The starting design is an antibody Fv modelled against the DUF1659 domain-containing protein of Lactobacillus iners.

Target sequence: MKMKTKTVSQKVEYIFINPKYDEGEKVFTFKNLKPDADYASVVNVGKAIAKLHKGDSFKNATLIQSNEIIAE

Starting design: VH: QVQLVQSGAEVKKPGASVKVSCKASGYSFIYTFMNWMRQAPGQGLEWMGWILPYNGNTKYADKFQGRVTFTLDTSISTAYMELSRLRSDDTAVYYCARGPGAKLWRLVYWGQGTLVTVSS VL: DVVMTQSPLSLPVTLGQPASISCRSSQSFVNSKGTNRLHWYLQKPGQSPQLLIYKASNRDSGVPDRFSGSGSGTDFTLKISRVEAEDVGVYYCMQILDDTITFGQGTKLEIK

Structure prediction before any mutation:
């Protein structure tokens, strides 16, 4: 018997650097990311968001997944 | 451990330029703001600006806008401050400083200071 | 331009006595979340500045509890409840307005 996982939801936290933020960073959460999302596209969205906010520098995207463990 | 090591003391004539280096070791160089301050003899601290090595973005204090330039050599984890058109009242100890993260207010790592003397 | 005014500029204090240092700004330092963006640094003789108080009232790690900060908006105070010999140095208030830093002129604390 082999155990498998199935991603049932995921979200991404975009992290931006700007000295105007008290902690120097800001997190923007994008929920309901498709399980098969292309990682290059996810990063490009983060870069685009940074361009819309004066002084923001895109640092990274953190992917958070909820997975179902399934016995077959 | 984070260390900031600055270049040695310099003596300059009015009208010249000076370039001070600040080499960082011990932590990631690119995600923390590198700040530059100066302190004239017997005077208080004066902020000159910052550079973010991650993307090269800079902010200059208004007083120094047009005379100061911050640059980087990320291959050797070194920041540079160049001040042009020097005057005698630019005589000061120049410091680089940064914190462990992106918090601009938490300046816990300081270089040893570089004395720049401007005299005719 | 933001103007930061510290008083007094020179503060001779007897050991064991309290000390109080004022910092006044020409503009309010409160961000969009109501956070005070005013901080206190101490530069001991021959040393680099060290952070004492951040966000008006929070002691940095390792700072003795005889140091306290208060105030908001444009008026801030650093207090030392009982001055010790190791407290000698120059105290700076420092503020961040958006993405820029301004230091006060400094208050030189000495033991008389």
């Amino acid at each position: 018997m082999k155990m498998k996982t199935k991603t049932v939801s995921q979200k991404v936290e975009y992290i931006f650097i700007n000295p105007k933020y008290d902690e120097g960073e800001k997190v923007f959460t994008f929920k309901n990311l498709k399980p098969d999302a292309d990682y290059a596209s996810v990063v490009n969205v983060g870069k685009a968001i940074a361009k819309l906010h004066k002084g923001d520098s895109f640092k990274n995207a953190t992917l958070i997944q909820s997975n179902e463990i399934i016995a077959e | 451990q984070v260390q900031l090591v600055q270049s040695g003391a310099e003596v300059k004539k009015p009208g010249a330029s000076v370039k001070v280096s600040c080499k960082a070791s011990g932590y990631s160089f690119i995600y923390t703001f590198m700040n530059w301050m100066r302190q004239a003899p017997g005077q208080g601290l004066e902020w000159m600006g910052w550079i973010l090595p991650y993307n090269g973005n800079t902010k200059y204090a208004d007083k120094f806008q047009g005379r100061v330039t911050f640059t980087l050599d990320t291959s050797i984890s070194t920041a540079y401050m160049e001040l042009s058109r020097l005057r005698s009242d630019d005589t000061a100890v120049y410091y680089c400083a940064r914190g462990p993260g992106a918090k601009l207010w938490r300046l816990v790592y300081w270089g040893q200071g570089t004395l720049v003397t401007v005299s005719s | 331009d933001v103007v930061m005014t510290q008083s007094p500029l020179s503060l001779p204090v007897t050991l064991g006595q309290p000390a109080s240092i004022s910092c006044r700004s020409s503009q309010s330092f409160v961000n969009s979340k109501g956070t005070n963006r005013l901080h206190w640094y101490l530069q001991k003789p021959g040393q680099s500045p060290q952070l004492l108080i951040y966000k008006a009232s929070n002691r940095d790690s390792g700072v003795p509890d005889r140091f306290s900060g208060s105030g908001s908006g444009t008026d801030f105070t650093l207090k030392i409840s009982r001055v010790e010999a190791e407290d000698v140095g120059v105290y700076y208030c420092m503020q961040i307005l958006d993405d820029t830093i301004t230091f006060g002129q400094g208050t030189k604390l000495e033991i008389k």

All structures and effects on binding described here are computed, and none has been measured. Antibody residues are marked VH or VL and numbered sequentially along each chain, so the numbers follow no antibody scheme. Residues without a chain label belong to the target.

The Fv sits over a target loop running from Pro19 to Gly24. VH Phe33, VH Trp50, VH Leu104 and VL Asp99 gather around Pro19. The acidic Asp22 meets VL Asn31, VL Thr35 and VL Arg37, while Glu23 pairs with VH Lys103 and VL Lys55. Beside the loop, CDR-H1 and CDR-H2 reach the strand residues Ile17, Ser57, Phe58 and Lys59.

Each candidate makes one replacement in the parent sequence, meaning the best design so far, and is compared with it.

## Candidate 1: VH p.Lys103Ala

With VH p.Lys103Ala in CDR-H3, predicted affinity is higher. The lysine forms a salt bridge with target Glu23. Alanine gives that up but still rests against Glu23, and the two backbones now share a hydrogen bond. Exposed salt bridges often contribute little because water competes for both charges, so a closer main-chain fit may be worth more here. The replacement joins the parent sequence.

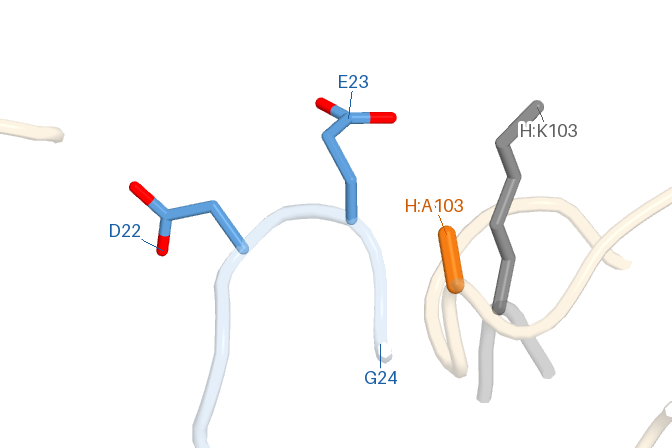
VH p.Lys103Ala, with the old side chain in gray, the new one in orange and target Asp22, Glu23 and Gly24 in blue. These views use one predicted model apiece and draw its polar contacts as dashes; the description keeps to bonds found in a majority of the models.

## Candidate 2: VL p.Asn31Asp

VL p.Asn31Asp, in CDR-L1, ranks about level with the parent sequence. A hydrogen bond to target Asp22 gives way to a pair of neighbouring negative charges, and VL Thr35 also loses its hold on Asp22. However, VL Lys55 gains a salbridge with that residue, which may offset the cost. The parent sequence keeps asparagine.

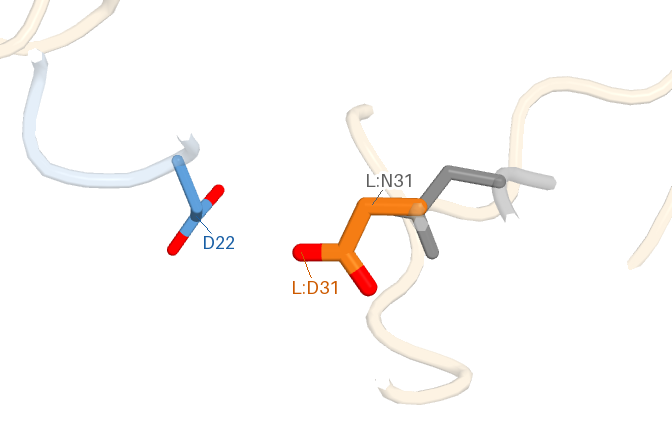
VL p.Asn31Asp beside target Asp22.

## Candidate 3: VL p.Arg37Glu

The charge reversal VL p.Arg37Glu is predicted to destabilize the complex. This CDR-L1 arginine donates hydrogen bonds to the backbone of target Pro19 and Lys20, lies against Lys20 and forms a salt bridge with Asp22. Glutamate does none of this and brings its own negative charge near Asp22.

VH Trp105 and VL Thr35 also lose their contacts with Asp22. New salt bridges to it from VL Lys33 and VL Lys55 apparently cannot cover the losses, and arginine stays.

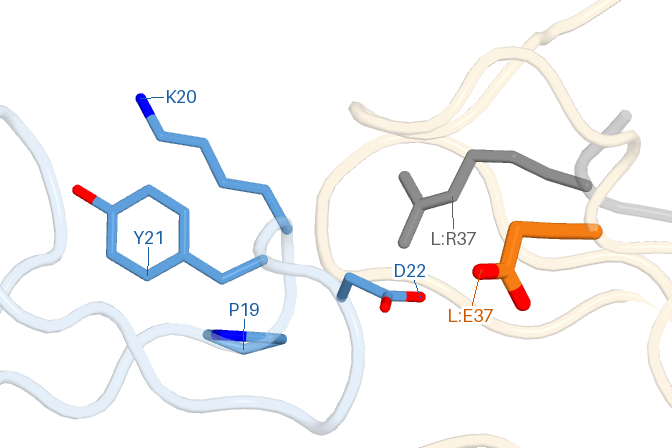
VL p.Arg37Glu with target Pro19, Lys20, Tyr21 and Asp22.

## Candidate 4: VL p.Asn36Ser

Predicted affinity is essentially unchanged by VL p.Asn36Ser. Neither asparagine nor serine makes lasting contact with the target, although the CDR-L1 residues on either side do. Belonging to a binding loop does not necessarily put a side chain in the interface. The replacement is not kept.

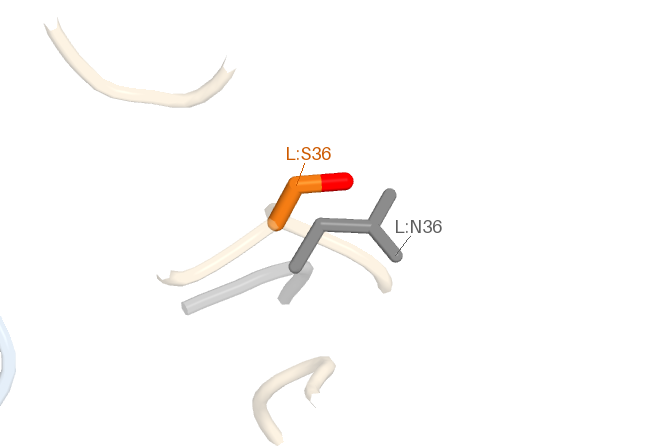
VL p.Asn36Ser, with no target residue near enough to draw.

## Candidate 5: VL p.Asp98Ser

In CDR-L3, VL p.Asp98Ser leaves the ranking about where it is. Aspartate only grazes target Pro19 and Lys20, and serine does the same. Despite the nearby lysine, the negative charge seems to contribute little. The parent sequence is unchanged.

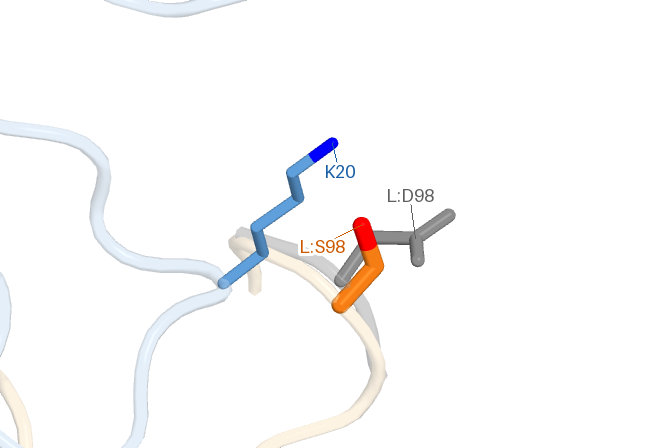
VL p.Asp98Ser near target Lys20.

## Candidate 6: VH p.Tyr31Asp

VH p.Tyr31Asp gives a poorer predicted binder. The CDR-H1 tyrosine lies against target Lys59, whereas the shorter aspartate hardly reaches it. An acid might look like a natural partner for lysine, but no salt bridge appears. Lysine also has a long hydrocarbon stem, which an aromatic ring probably covers better. Tyrosine is retained.

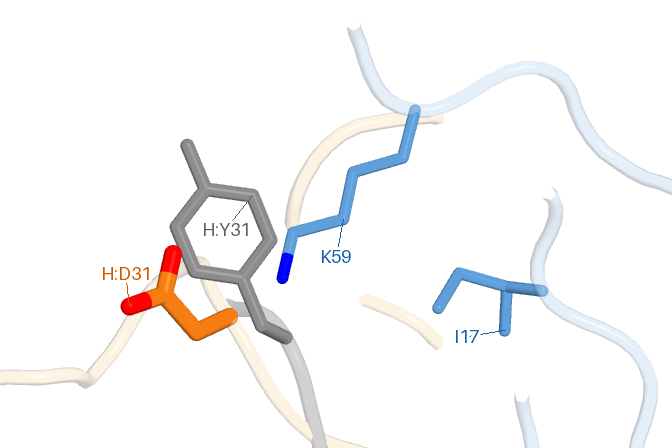
VH p.Tyr31Asp with target Ile17 and Lys59.

## Candidate 7: VL p.Thr35Lys

VL p.Thr35Lys is expected neither to help nor to hurt. The CDR-L1 threonine touches target Asp22 and hydrogen-bonds to it, while lysine makes only glancing contact. The threonine's bond may be dispensable, or a loose attraction between opposite charges may replace it. The candidate is set aside.

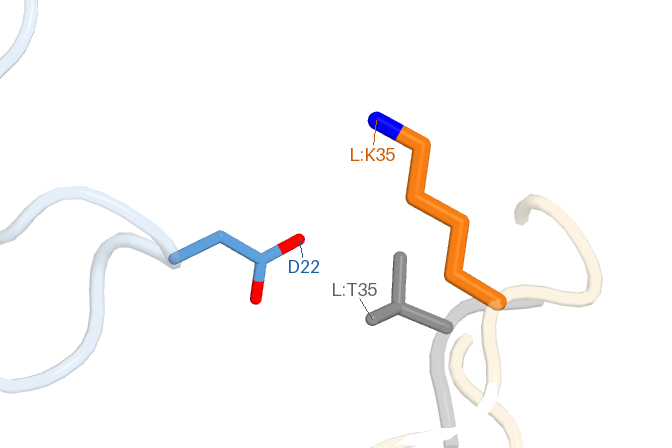
VL p.Thr35Lys next to target Asp22.

## Candidate 8: VH p.Trp50Gln

Predicted affinity is lower with VH p.Trp50Gln in CDR-H2. Tryptophan offers target Pro19 a broad aromatic surface, a common partner for the proline ring. The smaller, polar glutamine scarcely meets it, and VL Arg37 loses its hydrogen bond to the Pro19 backbone. VH Leu52 gains contact with Ile17, but the looser fit around the proline appears to matter more. Tryptophan remains.

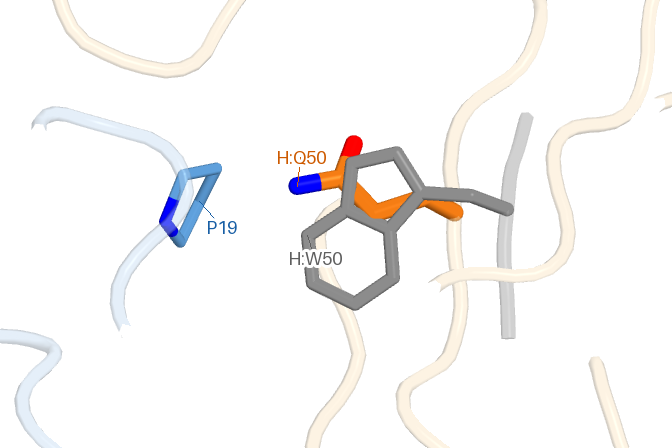
VH p.Trp50Gln beside target Pro19.

## Candidate 9: VL p.Asp98Lys

The candidate carrying VL p.Asp98Lys ranks much like the parent sequence. Marginal contact with target Pro19 and Lys20 becomes a hydrogen bond between the CDR-L3 backbone and that of Lys20. The bond does not use the new side chain and brings no evident gain. Reversing the charge is tolerated, as removing it is, but is not carried forward.

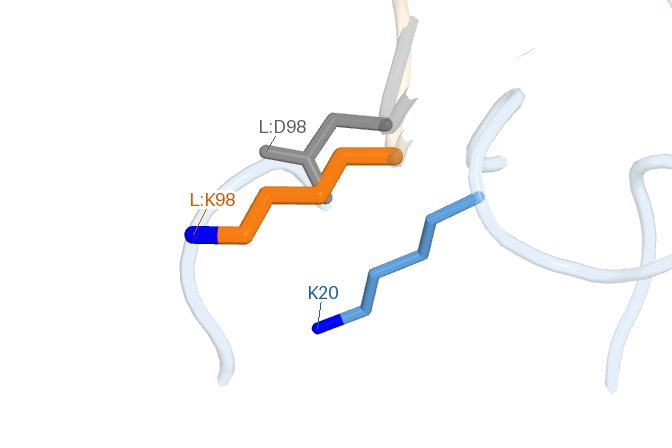
VL p.Asp98Lys with target Lys20.

## Candidate 10: VH p.Ala102Asn

VH p.Ala102Asn makes no clear difference to predicted affinity. In the parent sequence, this CDR-H3 alanine sits against target Gly24 and Glu25. Asparagine touches Ile17 and Gly24 and hydrogen-bonds to Glu25, while VH Leu52 also reaches Ile17. The added contacts may only repay the cost of stripping water from a polar amide. Alanine stays.

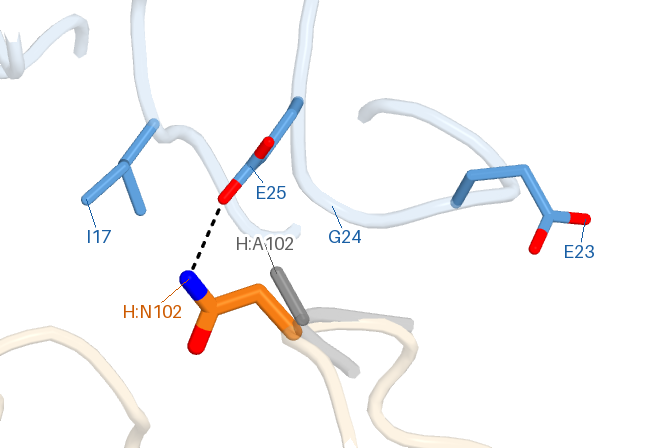
VH p.Ala102Asn among target Ile17, Glu23, Gly24 and Glu25.

## Candidate 11: VH p.Tyr54Leu

VH p.Tyr54Leu, in CDR-H2, is predicted to stabilize the complex. The tyrosine's hydrogen bond to the backbone of target Phe58 disappears, and leucine only brushes Ile17, Ser57, Phe58 and Lys59. Nearby, VH Leu52 settles against Ile17.

A smaller side chain may let the loop sit more comfortably on the strands. However, the same VH Leu52 contact arises in candidates 8 and 10 without a net gain, so it is an incomplete explanation. The parent sequence now carries this replacement along with VH p.Lys103Ala.

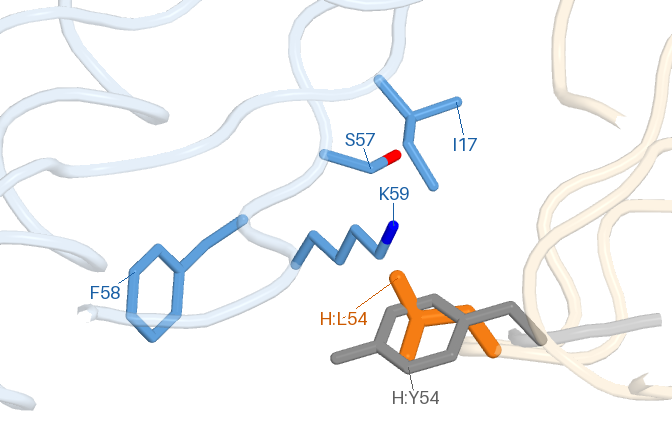
VH p.Tyr54Leu with target Ile17, Ser57, Phe58 and Lys59.

## Candidate 12: VL p.Phe29Leu

With VL p.Phe29Leu, the design is a better predicted binder. Neither side chain is in sustained contact with the target, but VL Arg37, also in CDR-L1, gains a hydrogen bond to the backbone of Tyr21. The effect is plausibly indirect, with altered packing inside the antibody loop adjusting how the arginine is presented. This replacement also enters the parent sequence.

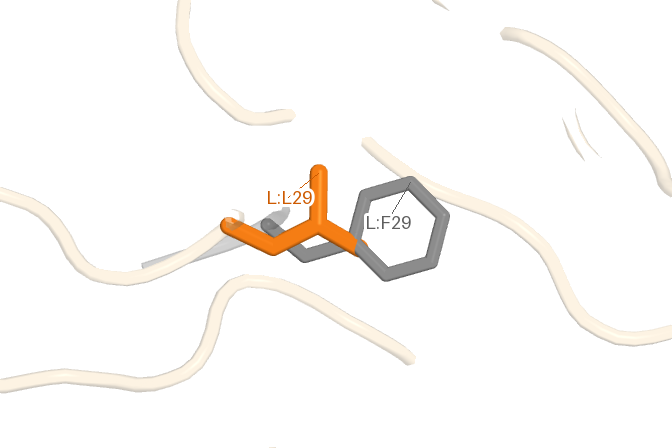
VL p.Phe29Leu, with no target residue within drawing range.

## Candidate 13: VL p.Asp98Tyr

VL p.Asp98Tyr is roughly neutral in the ranking. In the current parent sequence, the aspartate already shares a main-chain hydrogen bond with target Lys20. Tyrosine preserves it, and its ring adds no contact. The replacement is not adopted.

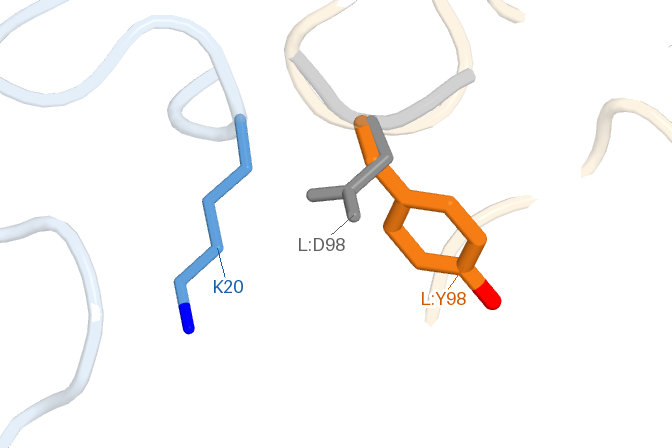
VL p.Asp98Tyr beside target Lys20.

## Candidate 14: VL p.Arg37Phe

VL p.Arg37Phe is expected to hurt binding. Phenylalanine leans on target Asp22 but cannot reproduce the salt bridge, or the hydrogen bonds to the backbone of Pro19, Lys20 and Tyr21. The bond between VL Asp98 and Lys20 is lost too. Since an uncharged ring and glutamate both rank worse, the likely common cause is the loss of arginine's polar network. The parent sequence keeps arginine.

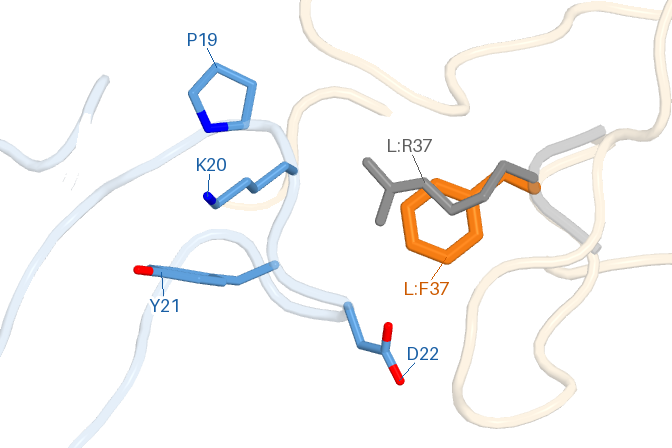
VL p.Arg37Phe alongside target Pro19, Lys20, Tyr21 and Asp22.

## Candidate 15: VL p.Asp98Trp

Predicted affinity holds about steady with VL p.Asp98Trp. The backbone hydrogen bond to target Lys20 survives even this bulky replacement. Serine, lysine, tyrosine and tryptophan all behave much like aspartate here, which suggests that the position takes part mainly through its main chain. Aspartate is left in place.

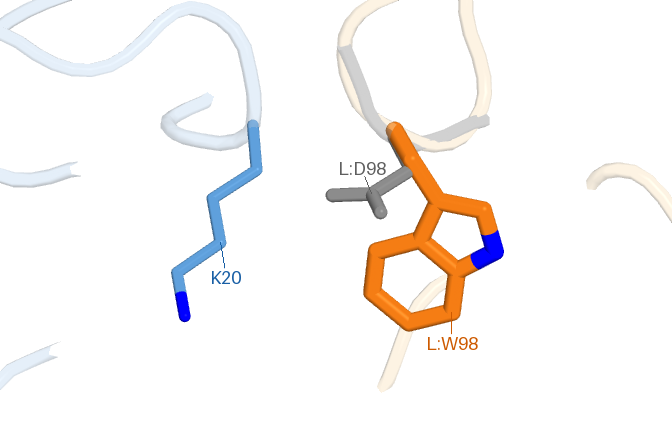
VL p.Asp98Trp near target Lys20.

## Candidate 16: VH p.Tyr31Phe

VH p.Tyr31Phe ranks on a par with the parent sequence. Both rings rest against target Ile17 and Lys59, so the hydroxyl appears unnecessary. Together with the poorer result for aspartate, this points to the ring as the useful part. The parent sequence retains tyrosine.

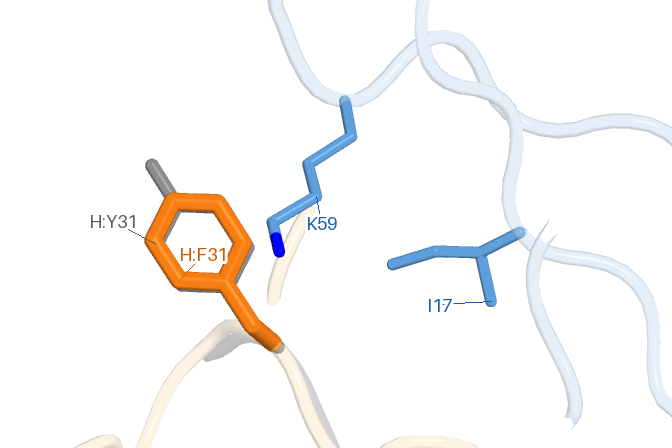
VH p.Tyr31Phe with target Ile17 and Lys59.

## The resulting design

The best design overall is candidate 12, which carries VH p.Lys103Ala + VH p.Tyr54Leu + VL p.Phe29Leu. It ranks far better than the starting design, and its interface is predicted with moderate confidence.

Final sequence: VH: QVQLVQSGAEVKKPGASVKVSCKASGYSFIYTFMNWMRQAPGQGLEWMGWILPLNGNTKYADKFQGRVTFTLDTSISTAYMELSRLRSDDTAVYYCARGPGAALWRLVYWGQGTLVTVSS VL: DVVMTQSPLSLPVTLGQPASISCRSSQSLVNSKGTNRLHWYLQKPGQSPQLLIYKASNRDSGVPDRFSGSGSGTDFTLKISRVEAEDVGVYYCMQILDDTITFGQGTKLEIK

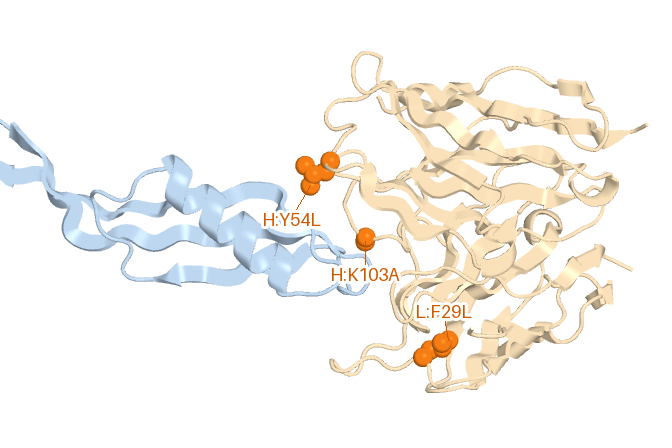
The whole final complex, with the target in pale blue, the antibody in pale orange and the side chains that differ from the start as orange spheres.

## What the predictions favor

The predictions favor a binder that holds the target's Pro19 to Gly24 loop with both polar and nonpolar contacts. Arginine is preferred at VL 37, where it can bond to the loop's backbone while pairing with Asp22. A broad aromatic side chain suits VH 50, against Pro19, and either tyrosine or phenylalanine suits VH 31, against Ile17 and Lys59. VH Phe33, VH Asn55, VH Leu104, VH Trp105, VL Lys55 and VL Asp99 also line the modelled interface, as does VH Leu52, but no replacement tests them.

Smaller side chains are favored at VH 103 (alanine over lysine), VH 54 (leucine over tyrosine) and VL 29 (leucine over phenylalanine), even where that costs a salt bridge or a hydrogen bond. VL 98 accepts widely different side chains, and VL 31, VL 35, VL 36 and VH 102 each tolerate the one alternative tried.

The changes to avoid, as far as these predictions go, are an acid or a nonpolar ring in place of VL Arg37, and smaller polar residues in place of the aromatic rings at VH 31 and VH 50.